User: The target is a coenzyme Q-binding protein COQ10 START domain-containing protein from Gemmata, possibly just one domain of it: MPDDVFTLRSPMPVSADELYAWHARPLAFRRRAPPWEDTRVVKQEGAFGADGFRVTLRTNVVGPVSGTWLAESYDFRPGLGFRDRQIEGPFAAFNHNHDFIPNGPDRSFLEDRIEYRVPLGWPGRVLGSGIVKRRLAQVFAVMGRH

The starting design is this 94-residue minibinder: MSEEERERRAEEFMRKILRKIREGDLDELFELVFSERQRELFRRMVESGDPEAMIQFKAPSYMFIDKLREMGVSDEEIDEIGEKLIERLLEAVE

Modelled complex:
């Protein structure tokens, strides 16, 4: 299956060096308004800045049920960026690139690039067969009304 | 709450899910599986193609499927129930 890609570039009111240092803090995985708002760090192994740094996360699944994500960080470029990959988790593959782009001495851009692949089977099959068809019909209906 | 108590509550919840699957109680199964937050994420995903909402909806959904597989639910049954639940969710977000 092809990878899906998500890219977001955000202006930041801190230098790229400060932004890099901020990502070394224990709460960096909750840095943005939480896409995983019920996710918490359970364990860290190694050190930020060294390839093989690992973080174990627990996230809510349904009701009182939780699941585990294990991520590994690598390709550390001080002041410039680093990468994460899923070792264990919900996707077939999940990669997250962090790039810190200078915008003068006191400002920067954070560029998040996420590439992921859905697991085979459900719900990829369900989403592909029904939702795409309904989404297209919905879009055309809305455009006709406006 | 102890970690042991959390695990016990999660096991009880998943056994309840399995009972509703076996009983064919789609209405209660829908309410147990999709919180208001999950429904809002789904709406944003299908109406705007919001990739953040897509990831936030898909990650816990795939973890839930993994839990069902661990408890012995077949891929065929997961697909069947998933289709019914997604159809119900599409109706709910209109």
């Amino acid at each position: 299956m092809p990878d899906d890609v998500f890219t977001l570039r955000s202006p930041m009111p801190v230098s790229a060096d400060e932004l890099y240092a901020w990502h070394a803090r224990p709460l960096a995985f909750r840095r943005r308004a939480p896409p995983w708002e019920d996710t918490r760090v359970v364990k860290q192994e190694g050190a930020f800045g060294a390839d093989g740094f690992r973080v174990t996360l627990r996230t809510n699944v349904v009701g009182p049920v939780s699941g585990t994500w294990l991520a590994e960080s690598y390709d550390f470029r001080p002041g410039l960026g680093f990468r994460d990959r899923q070792i264990e988790g919900p996707f077939a593959a999940f990669n997250h690139n962090h790039d810190f782009i200078p915008n003068g001495p006191d400002r920067s851009f954070l560029e998040d690039r996420i590439e992921y692949r859905v697991p085979l089977g459900w719900p990829g099959r369900v989403l592909g067969s029904g939702i795409v068809k309904r989404r297209l019909a919905q879009v055309f209906a809305v455009m006709g009304r406006h | 709450m102890s970690e042991e108590e959390r695990e016990r509550r999660a096991e009880e919840f998943m056994r309840k899910i399995l009972r509703k699957i076996r009983e064919g109680d789609l209405d209660e199964l829908f309410e147990l599986v999709f919180s208001e937050r999950q429904r809002e994420l789904f709406r944003r995903m299908v109406e705007s193609g919001d990739p953040e909402a897509m990831i936030q909806f898909k990650a816990p959904s795939y973890m839930f499927i993994d839990k069902l597989r661990e408890m012995g639910v077949s891929d065929e049954e997961i697909d069947e129930i998933g289709e019914k639940l997604i159809e119900r969710l599409l109706e709910a977000v209109e």

How does it sit?

Advisor: Binder helix 4 supplies most of the interface, meeting target W36, W69, P90, F91 and their neighbours. Helix 1 covers target V62 to V65, and helix 5 lies against target W122 and V126. All structures and outcomes here come from a prediction model, with no binding measured. Each mutant is built on and compared with the working design, the best one up to that point.

User: Would K58->L tighten or loosen the grip on the target?

Advisor: Tighten it, the model predicts. This helix 4 lysine lies against target F91 and L127. Leucine keeps both and adds target P123, while binder Y62 gains a hydrogen bond to the backbone of target P119. These greasy surroundings probably suit an uncharged side chain. The mutant becomes the working design.

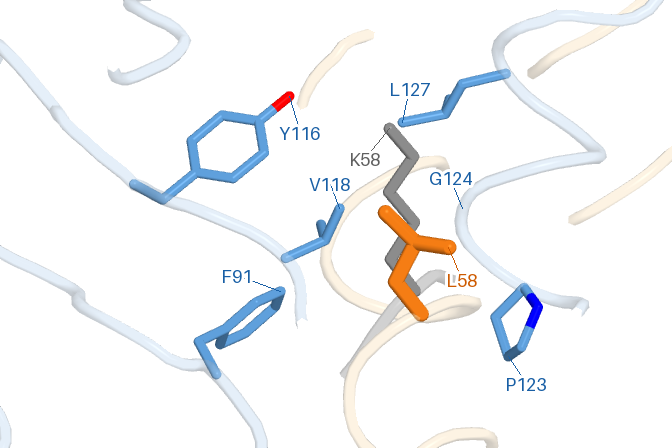
K58->L near target F91, P123 and L127, with the old side chain gray, the new one orange and target residues blue. Throughout, dashed lines are the polar contacts of just the one model drawn; the text counts only contacts that most of the models share.

User: Give a verdict on A59->S: tighter, looser, or the same binding?

Advisor: About the same, as predicted. Alanine, on helix 4, touches target W36, W69, P90 and F91. Serine retains only F91, but binder E3 gains a salt bridge to target R40, which may compensate. Alanine stays.

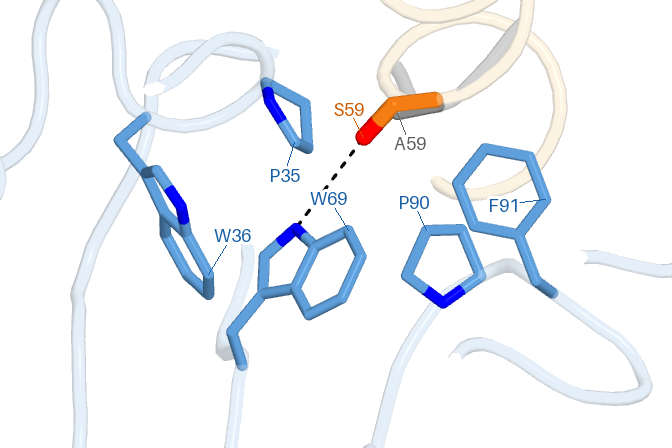
A59->S beside target W36, W69, P90 and F91.

User: Is M54->L with K67->G a neutral change for binding?

Advisor: No, it is predicted to be detrimental. On helix 4, position 54 trades target Y116 and L127 for F6 and L136, glycine gives up the lysine's contact with target V65, and the binder repositions. Glycine also tends to destabilize helices, but either swap could be responsible. Neither is kept.

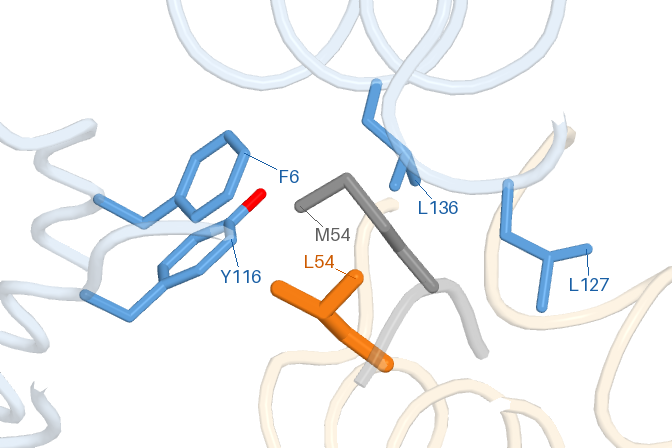
M54->L among target F6, Y116, L127 and L136.

User: Does the I65->W mutant gain or lose affinity compared with the working design?

Advisor: It loses predicted affinity. Isoleucine, on helix 4, rests against target W122 and P123, whereas tryptophan reaches only W122. Binder L58 also loses target P123, and binder Y62 its hydrogen bond. The large ring probably disturbs the fit along this target helix, so isoleucine remains.

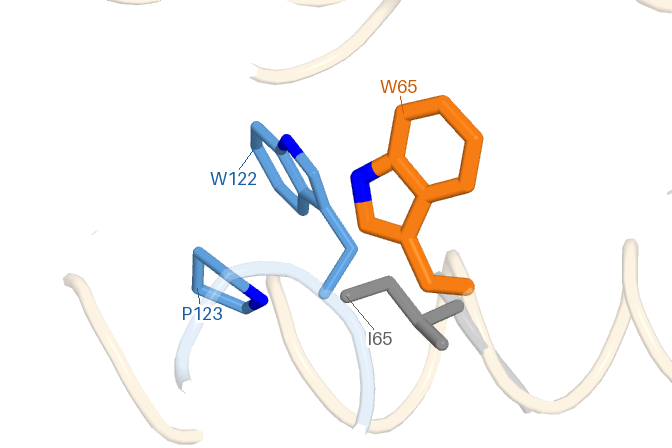
I65->W by target W122 and P123, with the old binder overlaid on the new pose.

User: Is the L58->M mutant a stronger binder or a weaker one?

Advisor: Neither; it is expected to bind equivalently. Methionine meets target F91, P123 and L127 just as leucine does, suggesting that nonpolar character matters more here than exact shape. Leucine stays.

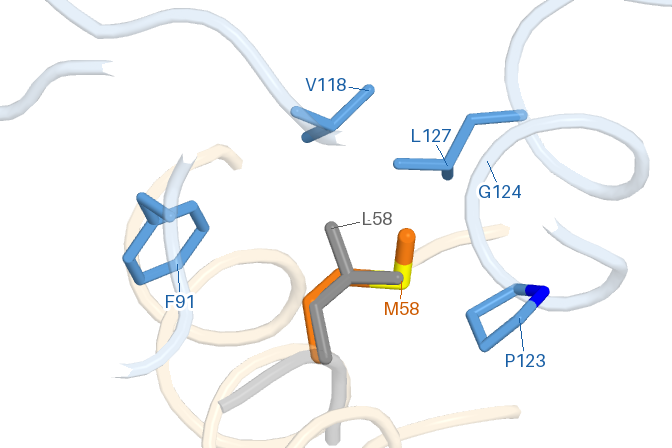
L58->M with target F91, P123 and L127.

User: Does M54->F with A59->V help or hurt?

Advisor: It hurts predicted binding. Phenylalanine keeps target Y116 and exchanges L127 for F6 and L136. Valine keeps target W69 and F91 but loses W36 and P90. The binder settles differently, without the hydrogen bond from its Y62. Added bulk may be the trouble, though the swaps cannot be separated. Both are dropped.

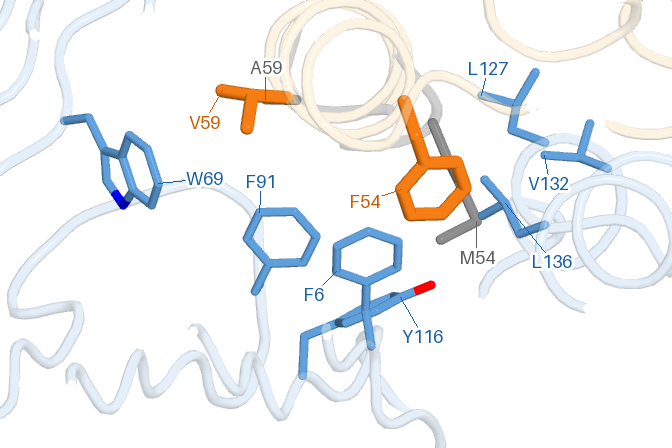
M54->F and A59->V near target F6, W69, F91 and Y116.

User: Would L32->K with L58->Q tighten or loosen the grip?

Advisor: Loosen it, according to the model. Position 32, on helix 2, only grazes target V62 either way. Glutamine, like the original lysine, meets target F91 and L127 but misses P123, and binder Y62 loses its hydrogen bond. That fits a nonpolar preference at 58, although L32->K may contribute. Neither carries forward.

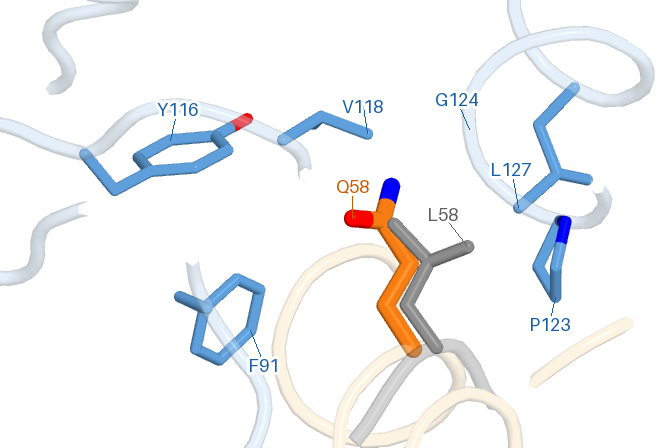
L58->Q near target F91, P123 and L127.

User: What is the verdict on P51->I with E83->K?

Advisor: Looser, by prediction. Isoleucine, on helix 4, keeps the proline's contact with target F6 and adds I114. On helix 5, lysine forfeits the glutamate's salt bridge to target R125. Reversing a charge near arginine could be costly, but so could replacing the proline. The working design stands.

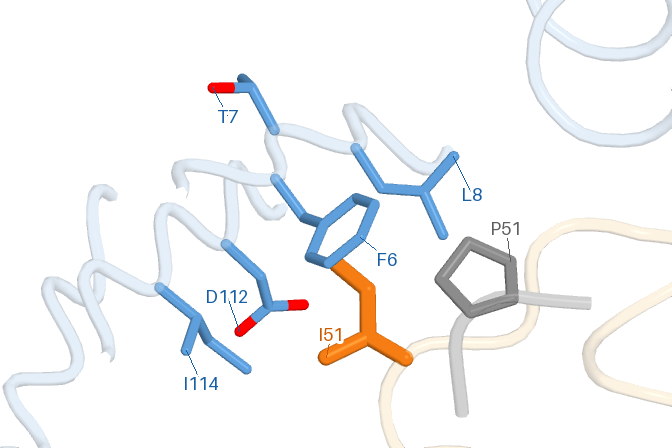
P51->I beside target F6 and I114.

User: Is R9->Q with A10->I neutral?

Advisor: Yes, it is computed to be about neutral. On helix 1, glutamine merely brushes target P64, where arginine lay firmly. Isoleucine keeps the alanine's contact with target V65 and adds P64, so the changes may cancel. Neither is adopted.

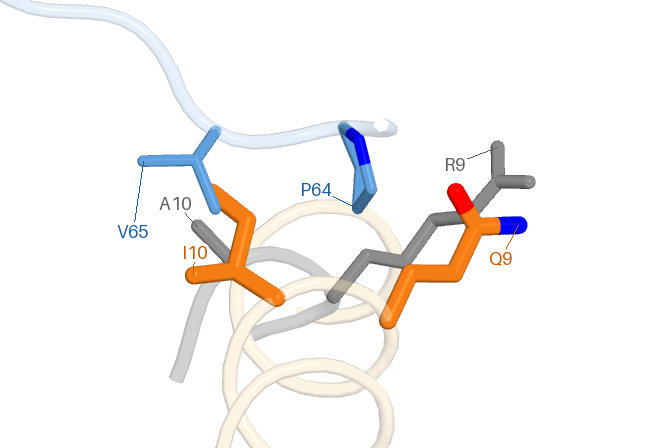
R9->Q and A10->I next to target P64 and V65.

User: Does I55->Y with F57->Q gain or lose affinity?

Advisor: It loses a great deal of predicted affinity. Both sit on helix 4. Tyrosine keeps target F94 and I114 but trades F91 for Y116, and position 57 makes no lasting target contact before or after. Tyrosine may be too large, or the phenylalanine may support the binder's fold; the contacts alone do not explain so large a drop. Both are discarded.

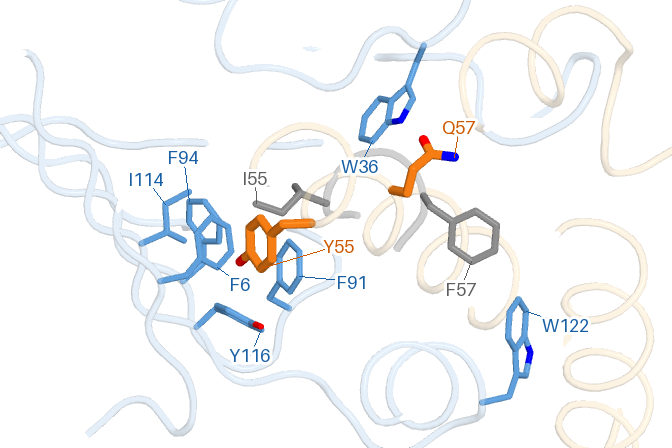
I55->Y and F57->Q with target F91, F94, I114 and Y116.

User: Does K67->N make a stronger binder or a weaker one?

Advisor: Neither; predicted binding is equivalent. Asparagine only skims target V65, which lysine leans on. Binder E83 loses its salt bridge to target R125, while binder E3 gains one to target R40. Neither the lysine's contact nor the E83 bridge seems essential. Lysine stays.

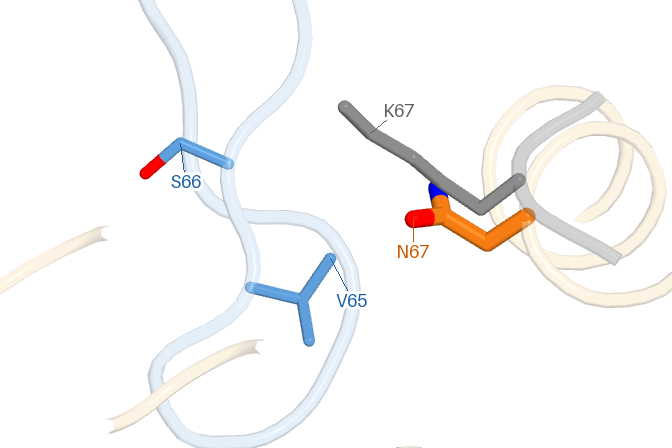
K67->N near target V65 and S66.

User: Does F42->V with M63->N help or hurt?

Advisor: It hurts, in the prediction. On helix 3, valine loses the phenylalanine's contact with target V126. On helix 4, methionine spans target T59, V61, G67, W69 and P90, while asparagine reaches only V61 and P90. A short polar side chain probably fills this site poorly, though either swap could carry the cost. Neither is kept.

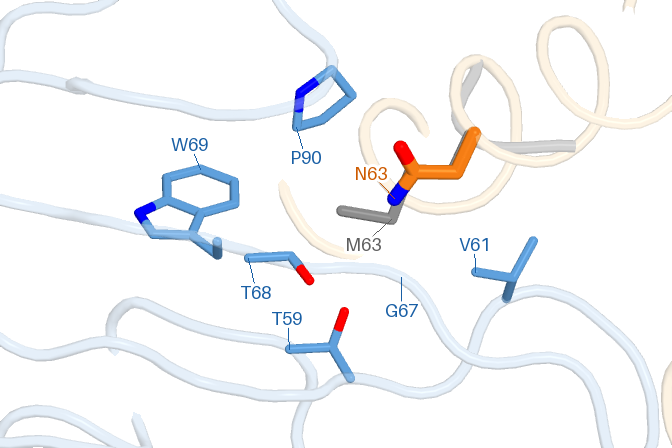
M63->N among target T59, V61, G67, W69 and P90.

User: Would F13->Y with I86->V tighten or loosen the grip?

Advisor: The model expects it to tighten. Tyrosine, on helix 1, covers target V62, G63, P64 and V65 as phenylalanine did. Valine, on helix 5, retains target W122 and V126. With the same partners throughout, the contacts do not explain the gain, and neither swap can be credited alone. Both enter the working design.

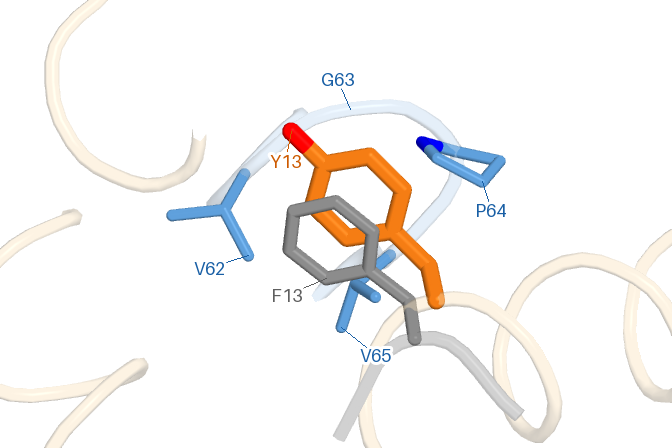
F13->Y against target V62, G63, P64 and V65.

User: And D79->R: tighter, looser, or the same?

Advisor: Looser, as modelled. This helix 5 aspartate forms a salt bridge with target R125. Arginine breaks it and makes only glancing contact with target W122 and R125, while binder F34 and F42 lose their holds on target W122 and V126. Repulsion between positive charges is a likely cause. Aspartate remains.

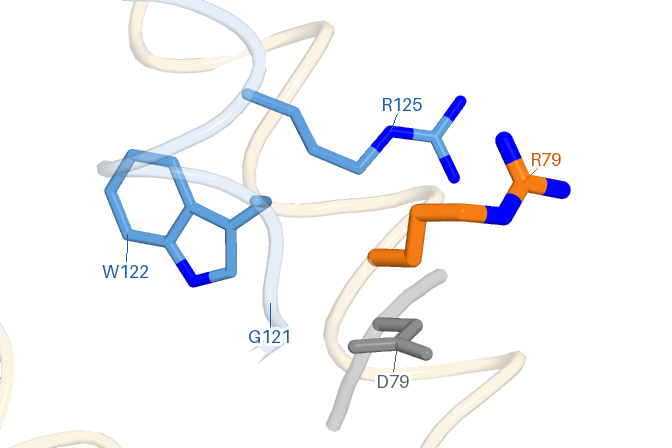
D79->R near target W122 and R125.

User: Is A59->L a neutral change?

Advisor: No, the prediction is that it is detrimental. Leucine keeps the alanine's contacts with target W69, P90 and F91 and adds T59, but binder I55 loses target F91. Since serine is tolerated and the valine mutant also fares worse, this site probably has room only for a small residue. Alanine is retained.

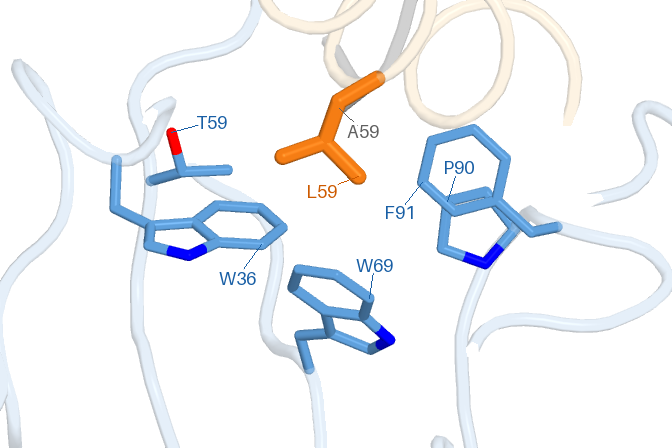
A59->L among target T59, W69, P90 and F91.

User: Does the G82->W mutant gain or lose affinity?

Advisor: Its computed affinity falls sharply. Glycine, on helix 5, sits just within reach of target W122. Tryptophan meets target V126 and L127, but the binder moves, and its F34 and F42 lose target W122 and V126. The ring plausibly wedges the surfaces apart. Glycine stays.

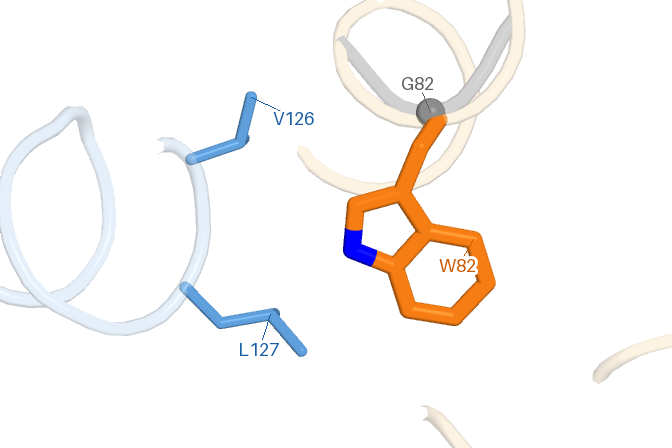
G82->W by target V126 and L127, with the old binder overlaid on the new pose.

User: Does M54->K with I55->V make a stronger binder or a weaker one?

Advisor: A stronger one, the model predicts. Lysine gives up the methionine's contacts with target F6, Y116 and L127 for a salt bridge to target D4. Valine keeps target F6 and F91 and exchanges F94 and I114 for P34 and Y116. Binder E52 also gains a hydrogen bond to target W36. Charge pairing and a smaller neighbour may seat helix 4 better, though their shares are unknown. Both join the working design.

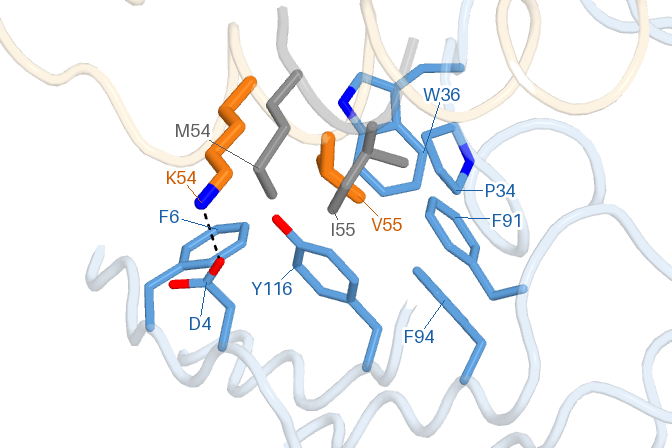
M54->K and I55->V near target D4, F6, P34, F91 and Y116.

User: Which design is best overall?

Advisor: That last mutant, carrying F13->Y, M54->K, I55->V, K58->L and I86->V. It is predicted to bind far better than the start, and its interface is modelled with confidence.

Its sequence is: MSEEERERRAEEYMRKILRKIREGDLDELFELVFSERQRELFRRMVESGDPEAKVQFLAPSYMFIDKLREMGVSDEEIDEIGEKLVERLLEAVE

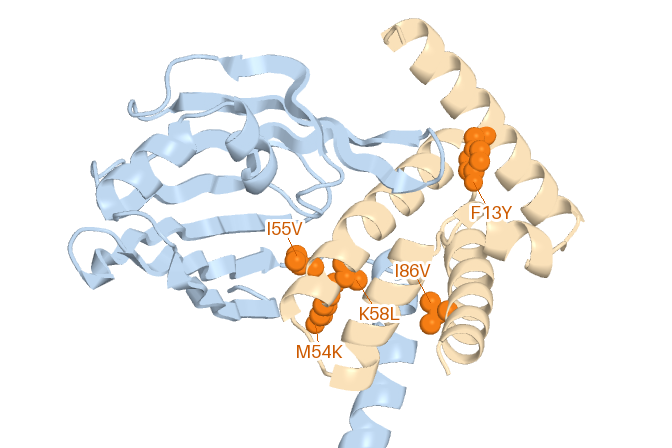
The whole final complex, with the target pale blue, the binder pale orange and side chains that differ from the start as orange spheres.

User: What does this target want from a binder?

Advisor: The predictions favor a snug, mostly nonpolar helix 4. That means leucine or methionine at binder position 58 against target F91, a small residue at 59 beside target W69, and isoleucine rather than tryptophan at 65 against target P123. Binder M63 spans the site around target V61, W69 and P90, and binder Y62 lies by target P119 and hydrogen-bonds to the backbone of target G124.

The favored pairs are binder K54, facing target D4, with V55, and binder Y13, over target V62 to V65, with V86. Aspartate is preferred to arginine at binder 79, near target R125.

The predictions argue against bulk at binder 59, 65 and especially 82. Evidence from paired swaps also suggests avoiding polar residues at 58 and 63, lysine at 83, and above all tyrosine at 55 together with glutamine at 57. Reaching more target residues does not by itself improve predicted binding, particularly when a larger side chain displaces its neighbours.